The binder, a 91-residue helical minibinder, covered a mostly helical face of the bacterial CRISPR type III-B protein Cmr5, where aromatic and aliphatic side chains lie among charged ones. All structures and outcomes here came from comparing computed models, not from measurement.

Target sequence: MTAIRDHQRAILAERHVRTVSERSTDAKAYGAICMKLPILVHQAGLAPALHHVAQLSKTAKREILDHLAEQLLKGGLLQDGTKDGLLRYSRDANATQVLAATREVQRCLQWYRAFAKTILQVEPGEDE

Starting binder: NKIKKEIKKLKNKKEKLRMKDFEQDKTMLANFIKDQLEEEPKDLDFEEYYKAFLKLFEGYKKQYKDLPEAEKVLEENKKKMDDLYKKYKNQ

Structure prediction before any mutation:
Amino acid sequence: MTAIRDHQRAILAERHVRTVSERSTDAKAYGAICMKLPILVHQAGLAPALHHVAQLSKTAKREILDHLAEQLLKGGLLQDGTKDGLLRYSRDANATQVLAATREVQRCLQWYRAFAKTILQVEPGEDE
Amino acid sequence: NKIKKEIKKLKNKKEKLRMKDFEQDKTMLANFIKDQLEEEPKDLDFEEYYKAFLKLFEGYKKQYKDLPEAEKVLEENKKKMDDLYKKYKNQ
């Protein structure tokens, strides 16, 4: 993993979170899922965590899936940079690919968590 | 006075949670800077990364402004990033 890729993660995450801050009526809900998703991925695995988020009723919470799909596209792990492409990949990838995608998602989510706290002013709901 | 004792207990618990959050954020920032120290900045994206870092830093300063230890730790990390930015600009 290179510092150049982490620069891209940070820049894109800041842009995504700021856009949510400026446009979404449910920015706090988006921020809350940014705080919870790293834990859910760790506890349940990538595919169950992503599909859980896909089933949430609030559109704002589901936006993180679009953001992560774009991250994984730019990171070279994903060919279809859409939410549906990410979900399909999480189900169909082999174990090595799933491990790499899980690590990449967790690295990206560090930035989303940081910007959710600092831009959206979301309070932590639990220890992380 | 039972009520006063319970209020103090809740305040202590809240303060412990804030310190735990700060330690996690401190660790994350240290890791971000460590990666940059190991790979000197060479690309055009570093300018935008530095700007994003500054926004993050200011957000943490506001969030933790009432924790005296936090200001020192945050300023130390910012100084390291500022030094890296100066190296980038001099290339």

Every replacement below is in the binder, and the residues it is described as contacting belong to Cmr5.

## Trial 1: F46M+L56Q

When F46M+L56Q was introduced into the starting design, predicted binding was greatly weakened, and the binder could not be placed reliably. Both positions lie in helix 2. F46 had no consistent contact, whereas L56 rested on the target's A114, F115 and T118. A polar amide probably suited that largely nonpolar patch poorly, though F46M may have contributed.

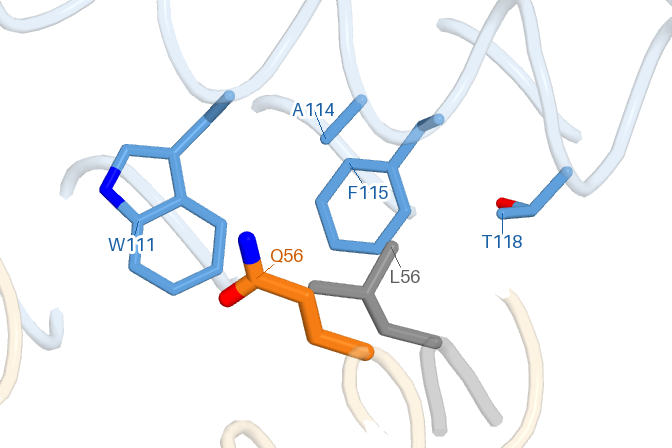
L56Q beside target W111, A114, F115 and T118, with the old side chain gray, the new one orange and target residues blue. Only one of the repeated predictions is pictured each time, with dashes for its possible hydrogen bonds; the discussion ignores those that don't recur across predictions.

## Trial 2: K55E+L56W

K55E+L56W severely compromised predicted affinity, leaving no trustworthy model of the complex. On paper, glutamate would relieve the repulsion between binder K55 and target R18, but target E14 is also nearby. Tryptophan may have been too bulky for the leucine's site, although the two effects could not be separated.

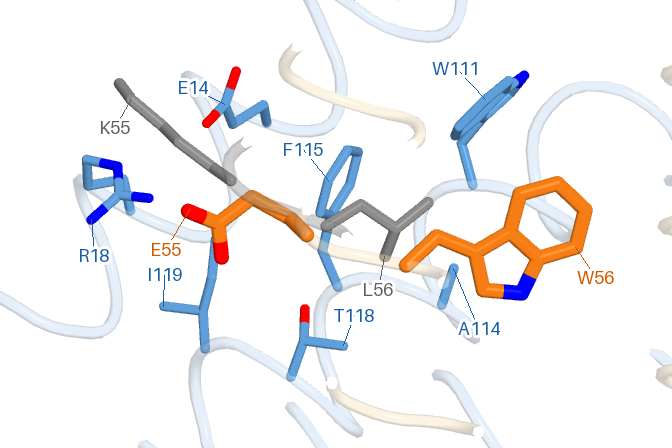
L56W and K55E with target E14, R18, W111, A114, F115, T118 and I119.

## Trial 3: Y60K

Y60K was expected to weaken the complex greatly. Y60, further along helix 2, had leaned on target T118, and with lysine the binding position became uncertain. Losing the ring's broad surface was a likely cause, perhaps compounded by a new positive charge near target K117.

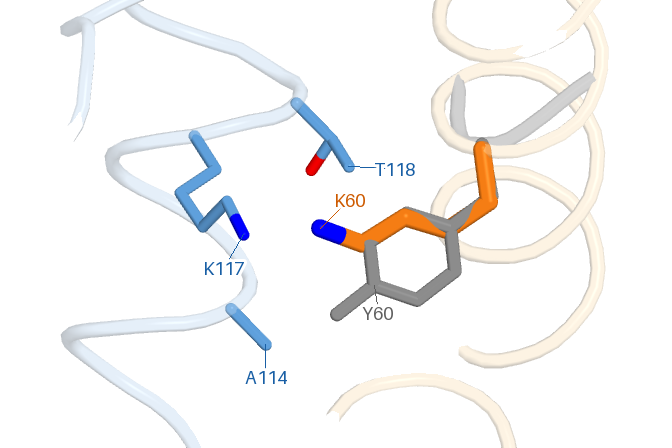
Y60K, laid onto the earlier design's pose, with target A114, K117 and T118.

## Trial 4: K20R+Y49H

With K20R+Y49H, the binder was predicted to bind far more loosely, and no dependable arrangement emerged. K20 had no stable contact, but Y49 in helix 2 lay against target H7. The smaller, more polar histidine was therefore the likelier culprit, though it was not tested alone.

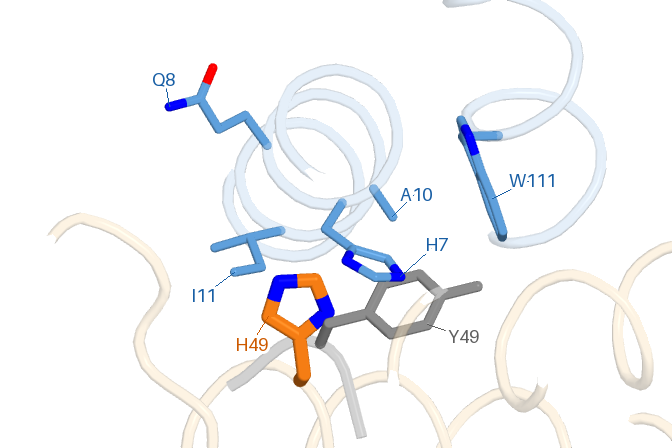
Y49H with target H7, Q8, A10, I11 and W111.

## Trial 5: D21E+K55I+N77I

For D21E+K55I+N77I, predicted binding improved over the starting design. Where K55 had sat near the like-charged R18, I55 nestled against target E14, F115 and I119, and binder A52 also reached F115. Position 21 in helix 1 lost its hold on P124, while position 77 in helix 3 stayed out of contact.

The gain came despite the loss of binder Q24's hydrogen bond to R113 and new like-charge pairings, binder E48 with E14 and binder K51 with R18. No replacement could be credited alone, and all three were carried forward in the best design so far.

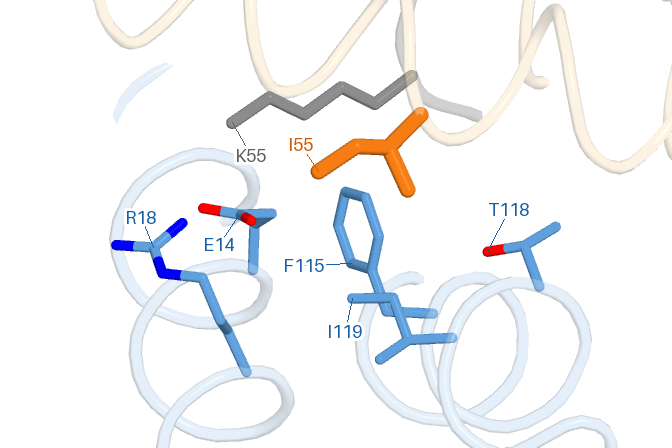
K55I with target E14, R18, F115, T118 and I119.

## Trial 6: K14H+Q63E

Adding K14H+Q63E to the best design so far left modelled binding essentially unchanged. Binder position 14 made no lasting contact either way. In helix 2, Q63 had only grazed target K117, and E63 lay against it but also approached the negative E123, so gain and cost may have cancelled. Neither replacement was kept.

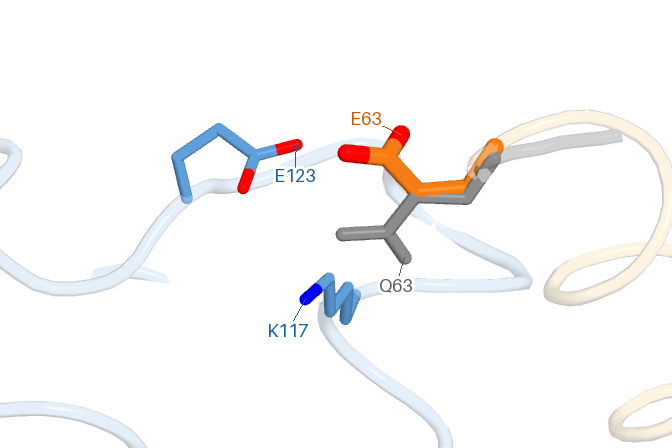
Q63E with target K117 and E123.

## Trial 7: M28K+E40D+E48D

M28K+E40D+E48D sharply reduced predicted affinity, and the model no longer settled on a binding mode. M28 in helix 1 had rested on target Q110 and W111, where a charged lysine could be costly to bury. Shortening E48 may also have removed its contact with I11, while loop residue E40 had only brushed H7.

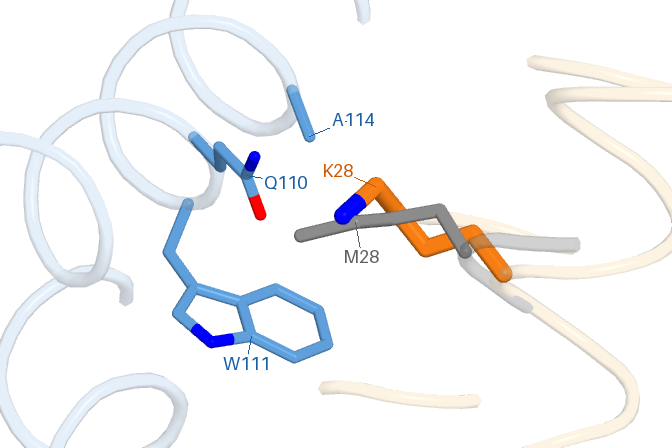
M28K with target Q110, W111 and A114.

## Trial 8: I55L

I55L was expected to make the complex much weaker, and its geometry could not be established with confidence. Isoleucine had fitted against target E14, F115 and I119. Leucine is similarly hydrophobic but branches one carbon further from the backbone, which suggested a problem of shape.

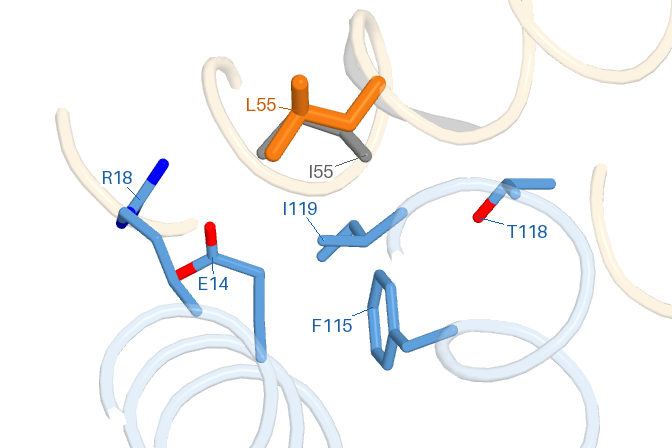
I55L with target E14, R18, F115, T118 and I119.

## Trial 9: F32M

Once F32M was introduced, the binder was predicted to bind more tightly, and this became the best design so far. In helix 1, F32 had touched target A10 and W111, and methionine kept only W111. However, binder Y49 now reached A10 and binder M28 reached A114. A slimmer, flexible side chain may have let its neighbours settle closer, outweighing a new approach of binder D35 to the like-charged D6.

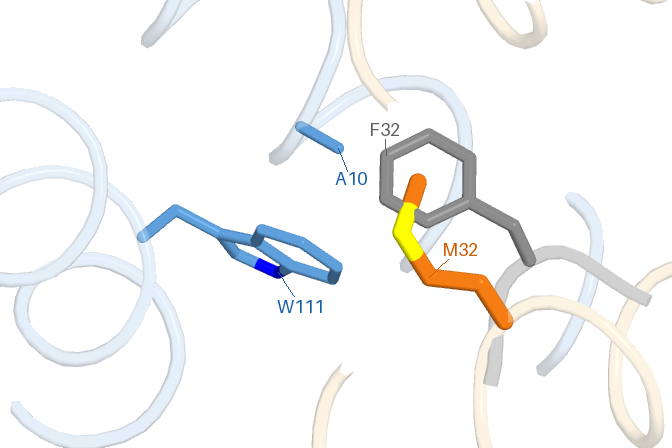
F32M with target A10 and W111.

## Trial 10: E40F+L56Q+G59A

With E40F+L56Q+G59A, computed binding deteriorated badly and the binder's placement was unreliable. L56 had been lying across target W111, A114, F115 and T118, so glutamine again put a polar group into a hydrophobic site. Alanine might also have crowded T118, which G59 just skimmed, whereas E40 had no regular partner.

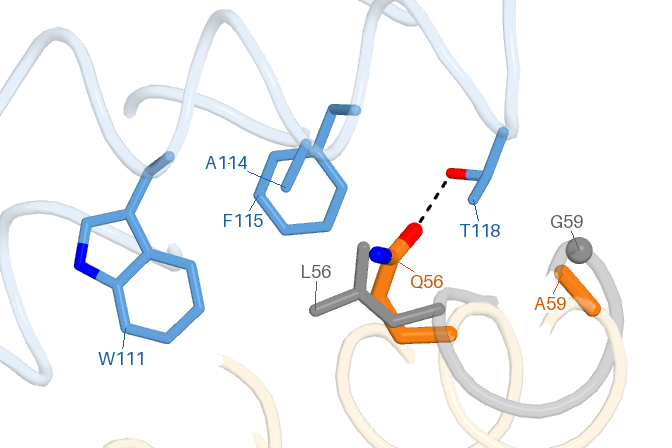
L56Q and G59A with target W111, A114, F115 and T118.

## Trial 11: I55L

When I55L was tried again, now alongside M32, predicted binding was greatly weakened. This time the model showed what was lost. L55 kept target E14 but left F115 and I119, and its neighbour L56 came away from W111. Leucine apparently both fitted its own site poorly and disturbed the adjacent packing.

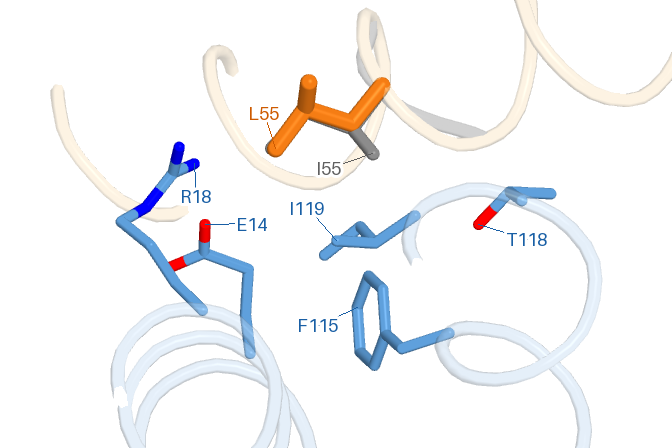
I55L with target E14, R18, F115, T118 and I119.

## Trial 12: I55K

I55K, which restored the original lysine, largely spared predicted affinity. Lysine gave up the contacts with target F115 and I119 and sat near R18 again, but it formed a salt bridge with E14 that plausibly compensated. Hydrophobicity was thus not essential here, which cautioned against crediting isoleucine alone for the gain in trial 5. I55 was retained.

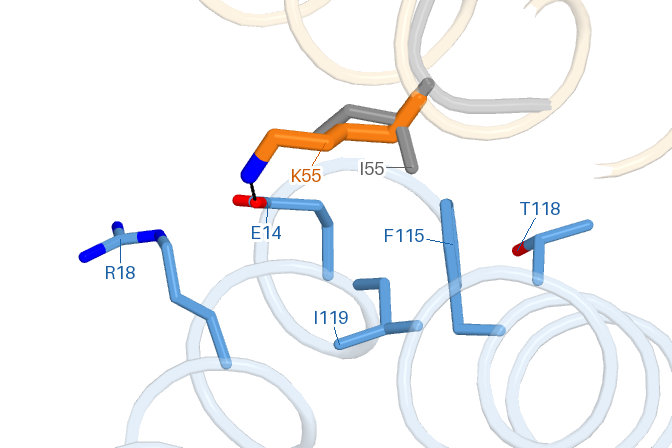
I55K with target E14, R18, F115, T118 and I119.

## Trial 13: Q36L+L44S+L56T

Q36L+L44S+L56T was expected to destabilize the complex severely, and no credible docking was found. Q36 in helix 1 and L44 in the following loop had both touched target H7. Serine and threonine are smaller and more polar than leucine, so the binder probably lost nonpolar cover at H7 and around F115 together.

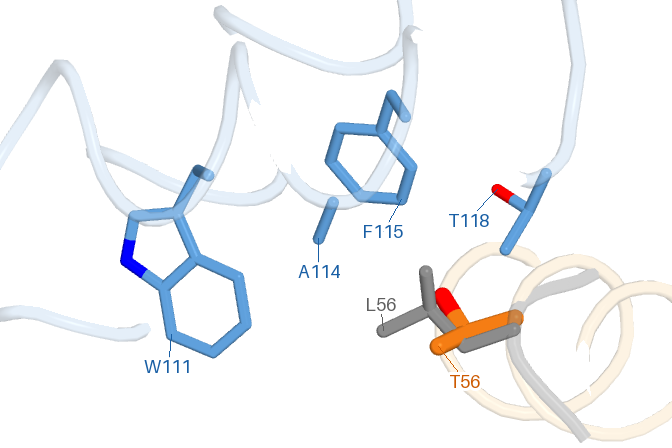
L56T with target W111, A114, F115 and T118.

## Trial 14: E21D+L44R+G59E

Carrying E21D+L44R+G59E, the binder was predicted to hold the target far more loosely, with no well-defined orientation. E21D merely restored a starting residue near target P124. More suspect were a long, charged arginine replacing the leucine against H7, and a glutamate where glycine had sat close to T118.

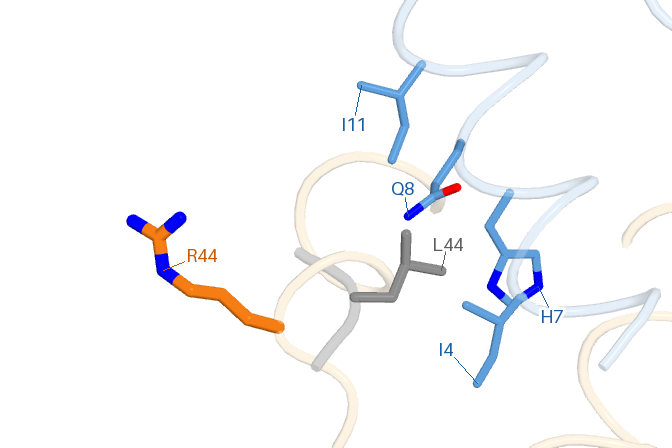
L44R with target I4, H7, Q8 and I11.

## Trial 15: E21K+E48S+Y60T

For E21K+E48S+Y60T, predicted binding fell far below that of the best design so far. S48 still touched target I11 and shed the repulsion with E14, and K21 lost only a glancing contact with P124. T60, however, scarcely reached T118. Together with Y60K, this pointed to the missing tyrosine ring, without isolating it.

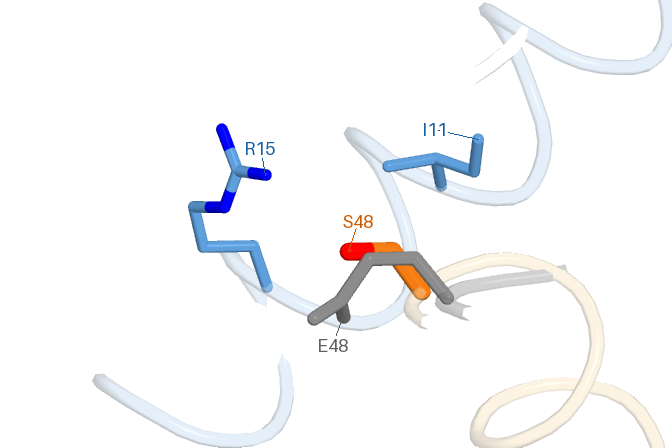
E48S with target I11 and R15.

## Trial 16: E39A

When E39A was introduced, modelled binding stayed about the same. Glutamate and alanine at this loop position both made only marginal contact with target H7, suggesting that the charge contributed little. The replacement was not kept.

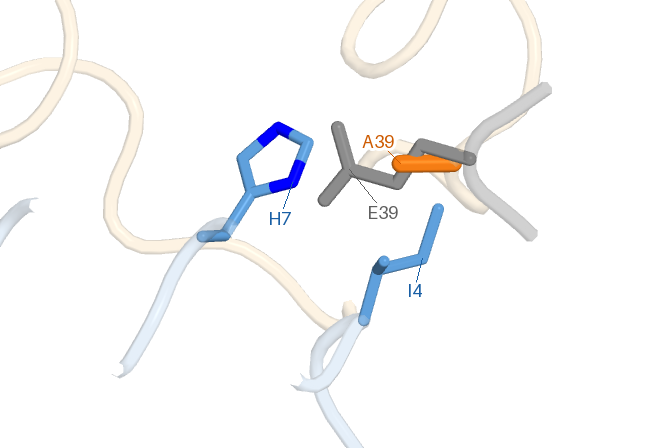
E39A with target I4 and H7.

## Trial 17: Q36A+E39L

Q36A+E39L boosted predicted affinity, and both replacements were kept. A36 gave up the glutamine's contact with target H7, but L39 spread over A3, I4 and H7. More of the loop engaged too, with binder D43 meeting I4, and binder D45 touching I11 and making a backbone hydrogen bond to H7. Since alanine at 39 had changed little, leucine's added nonpolar surface was a plausible cause, though A36 may have made room for it.

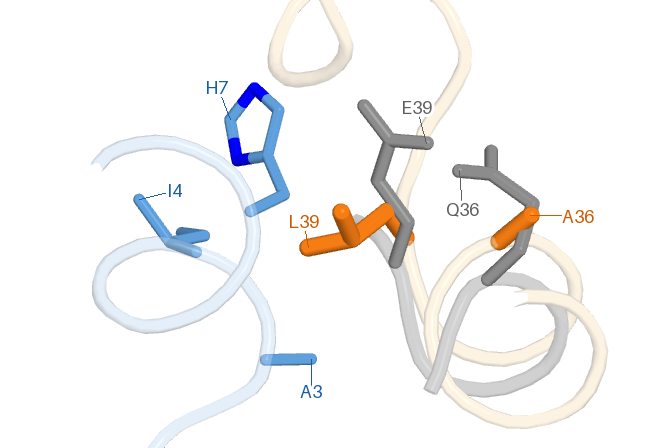
E39L and Q36A with target A3, I4 and H7.

## What the predictions favor against Cmr5

The best design overall came from trial 17 and carried D21E+F32M+Q36A+E39L+K55I+N77I. It was predicted to bind far better than the starting design, with a confidently modelled interface.

Final binder: NKIKKEIKKLKNKKEKLRMKEFEQDKTMLANMIKDALELEPKDLDFEEYYKAFLILFEGYKKQYKDLPEAEKVLEEIKKKMDDLYKKYKNQ

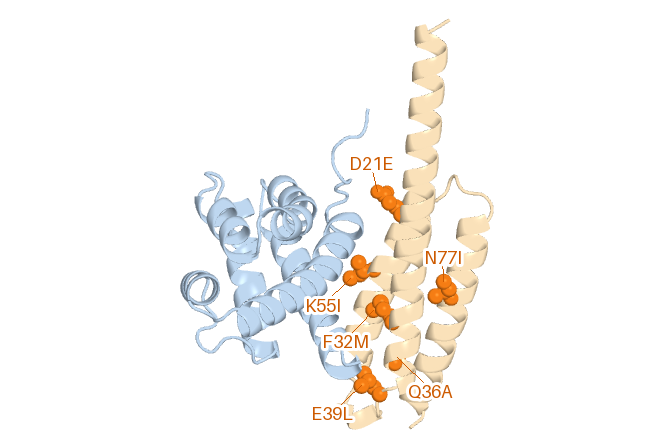
The whole final complex, with the target pale blue, the binder pale orange and side chains that differ from the start as orange spheres.

The predictions favored nonpolar cover over two areas of the target. Around W111, A114, F115 and T118, the binder did best with leucine at 56, methionine at 28, tyrosine at 60, and methionine rather than phenylalanine at 32. Position 55 accepted either isoleucine against F115 and I119 or lysine paired with E14. Around A3, I4, H7, A10 and I11, the favored set was leucine at 39 with alanine at 36, leucine at 44 and tyrosine at 49. At the edge, binder D25 kept a salt bridge with K117, although it was never varied.

The clearest things to avoid were leucine at 55 and lysine at 60, each tested alone. With less certainty, because other replacements came with them, the predictions also disfavored polar or oversized residues at 56, polar or charged ones at 28 and 44, histidine at 49, threonine at 60 and anything larger than glycine at 59.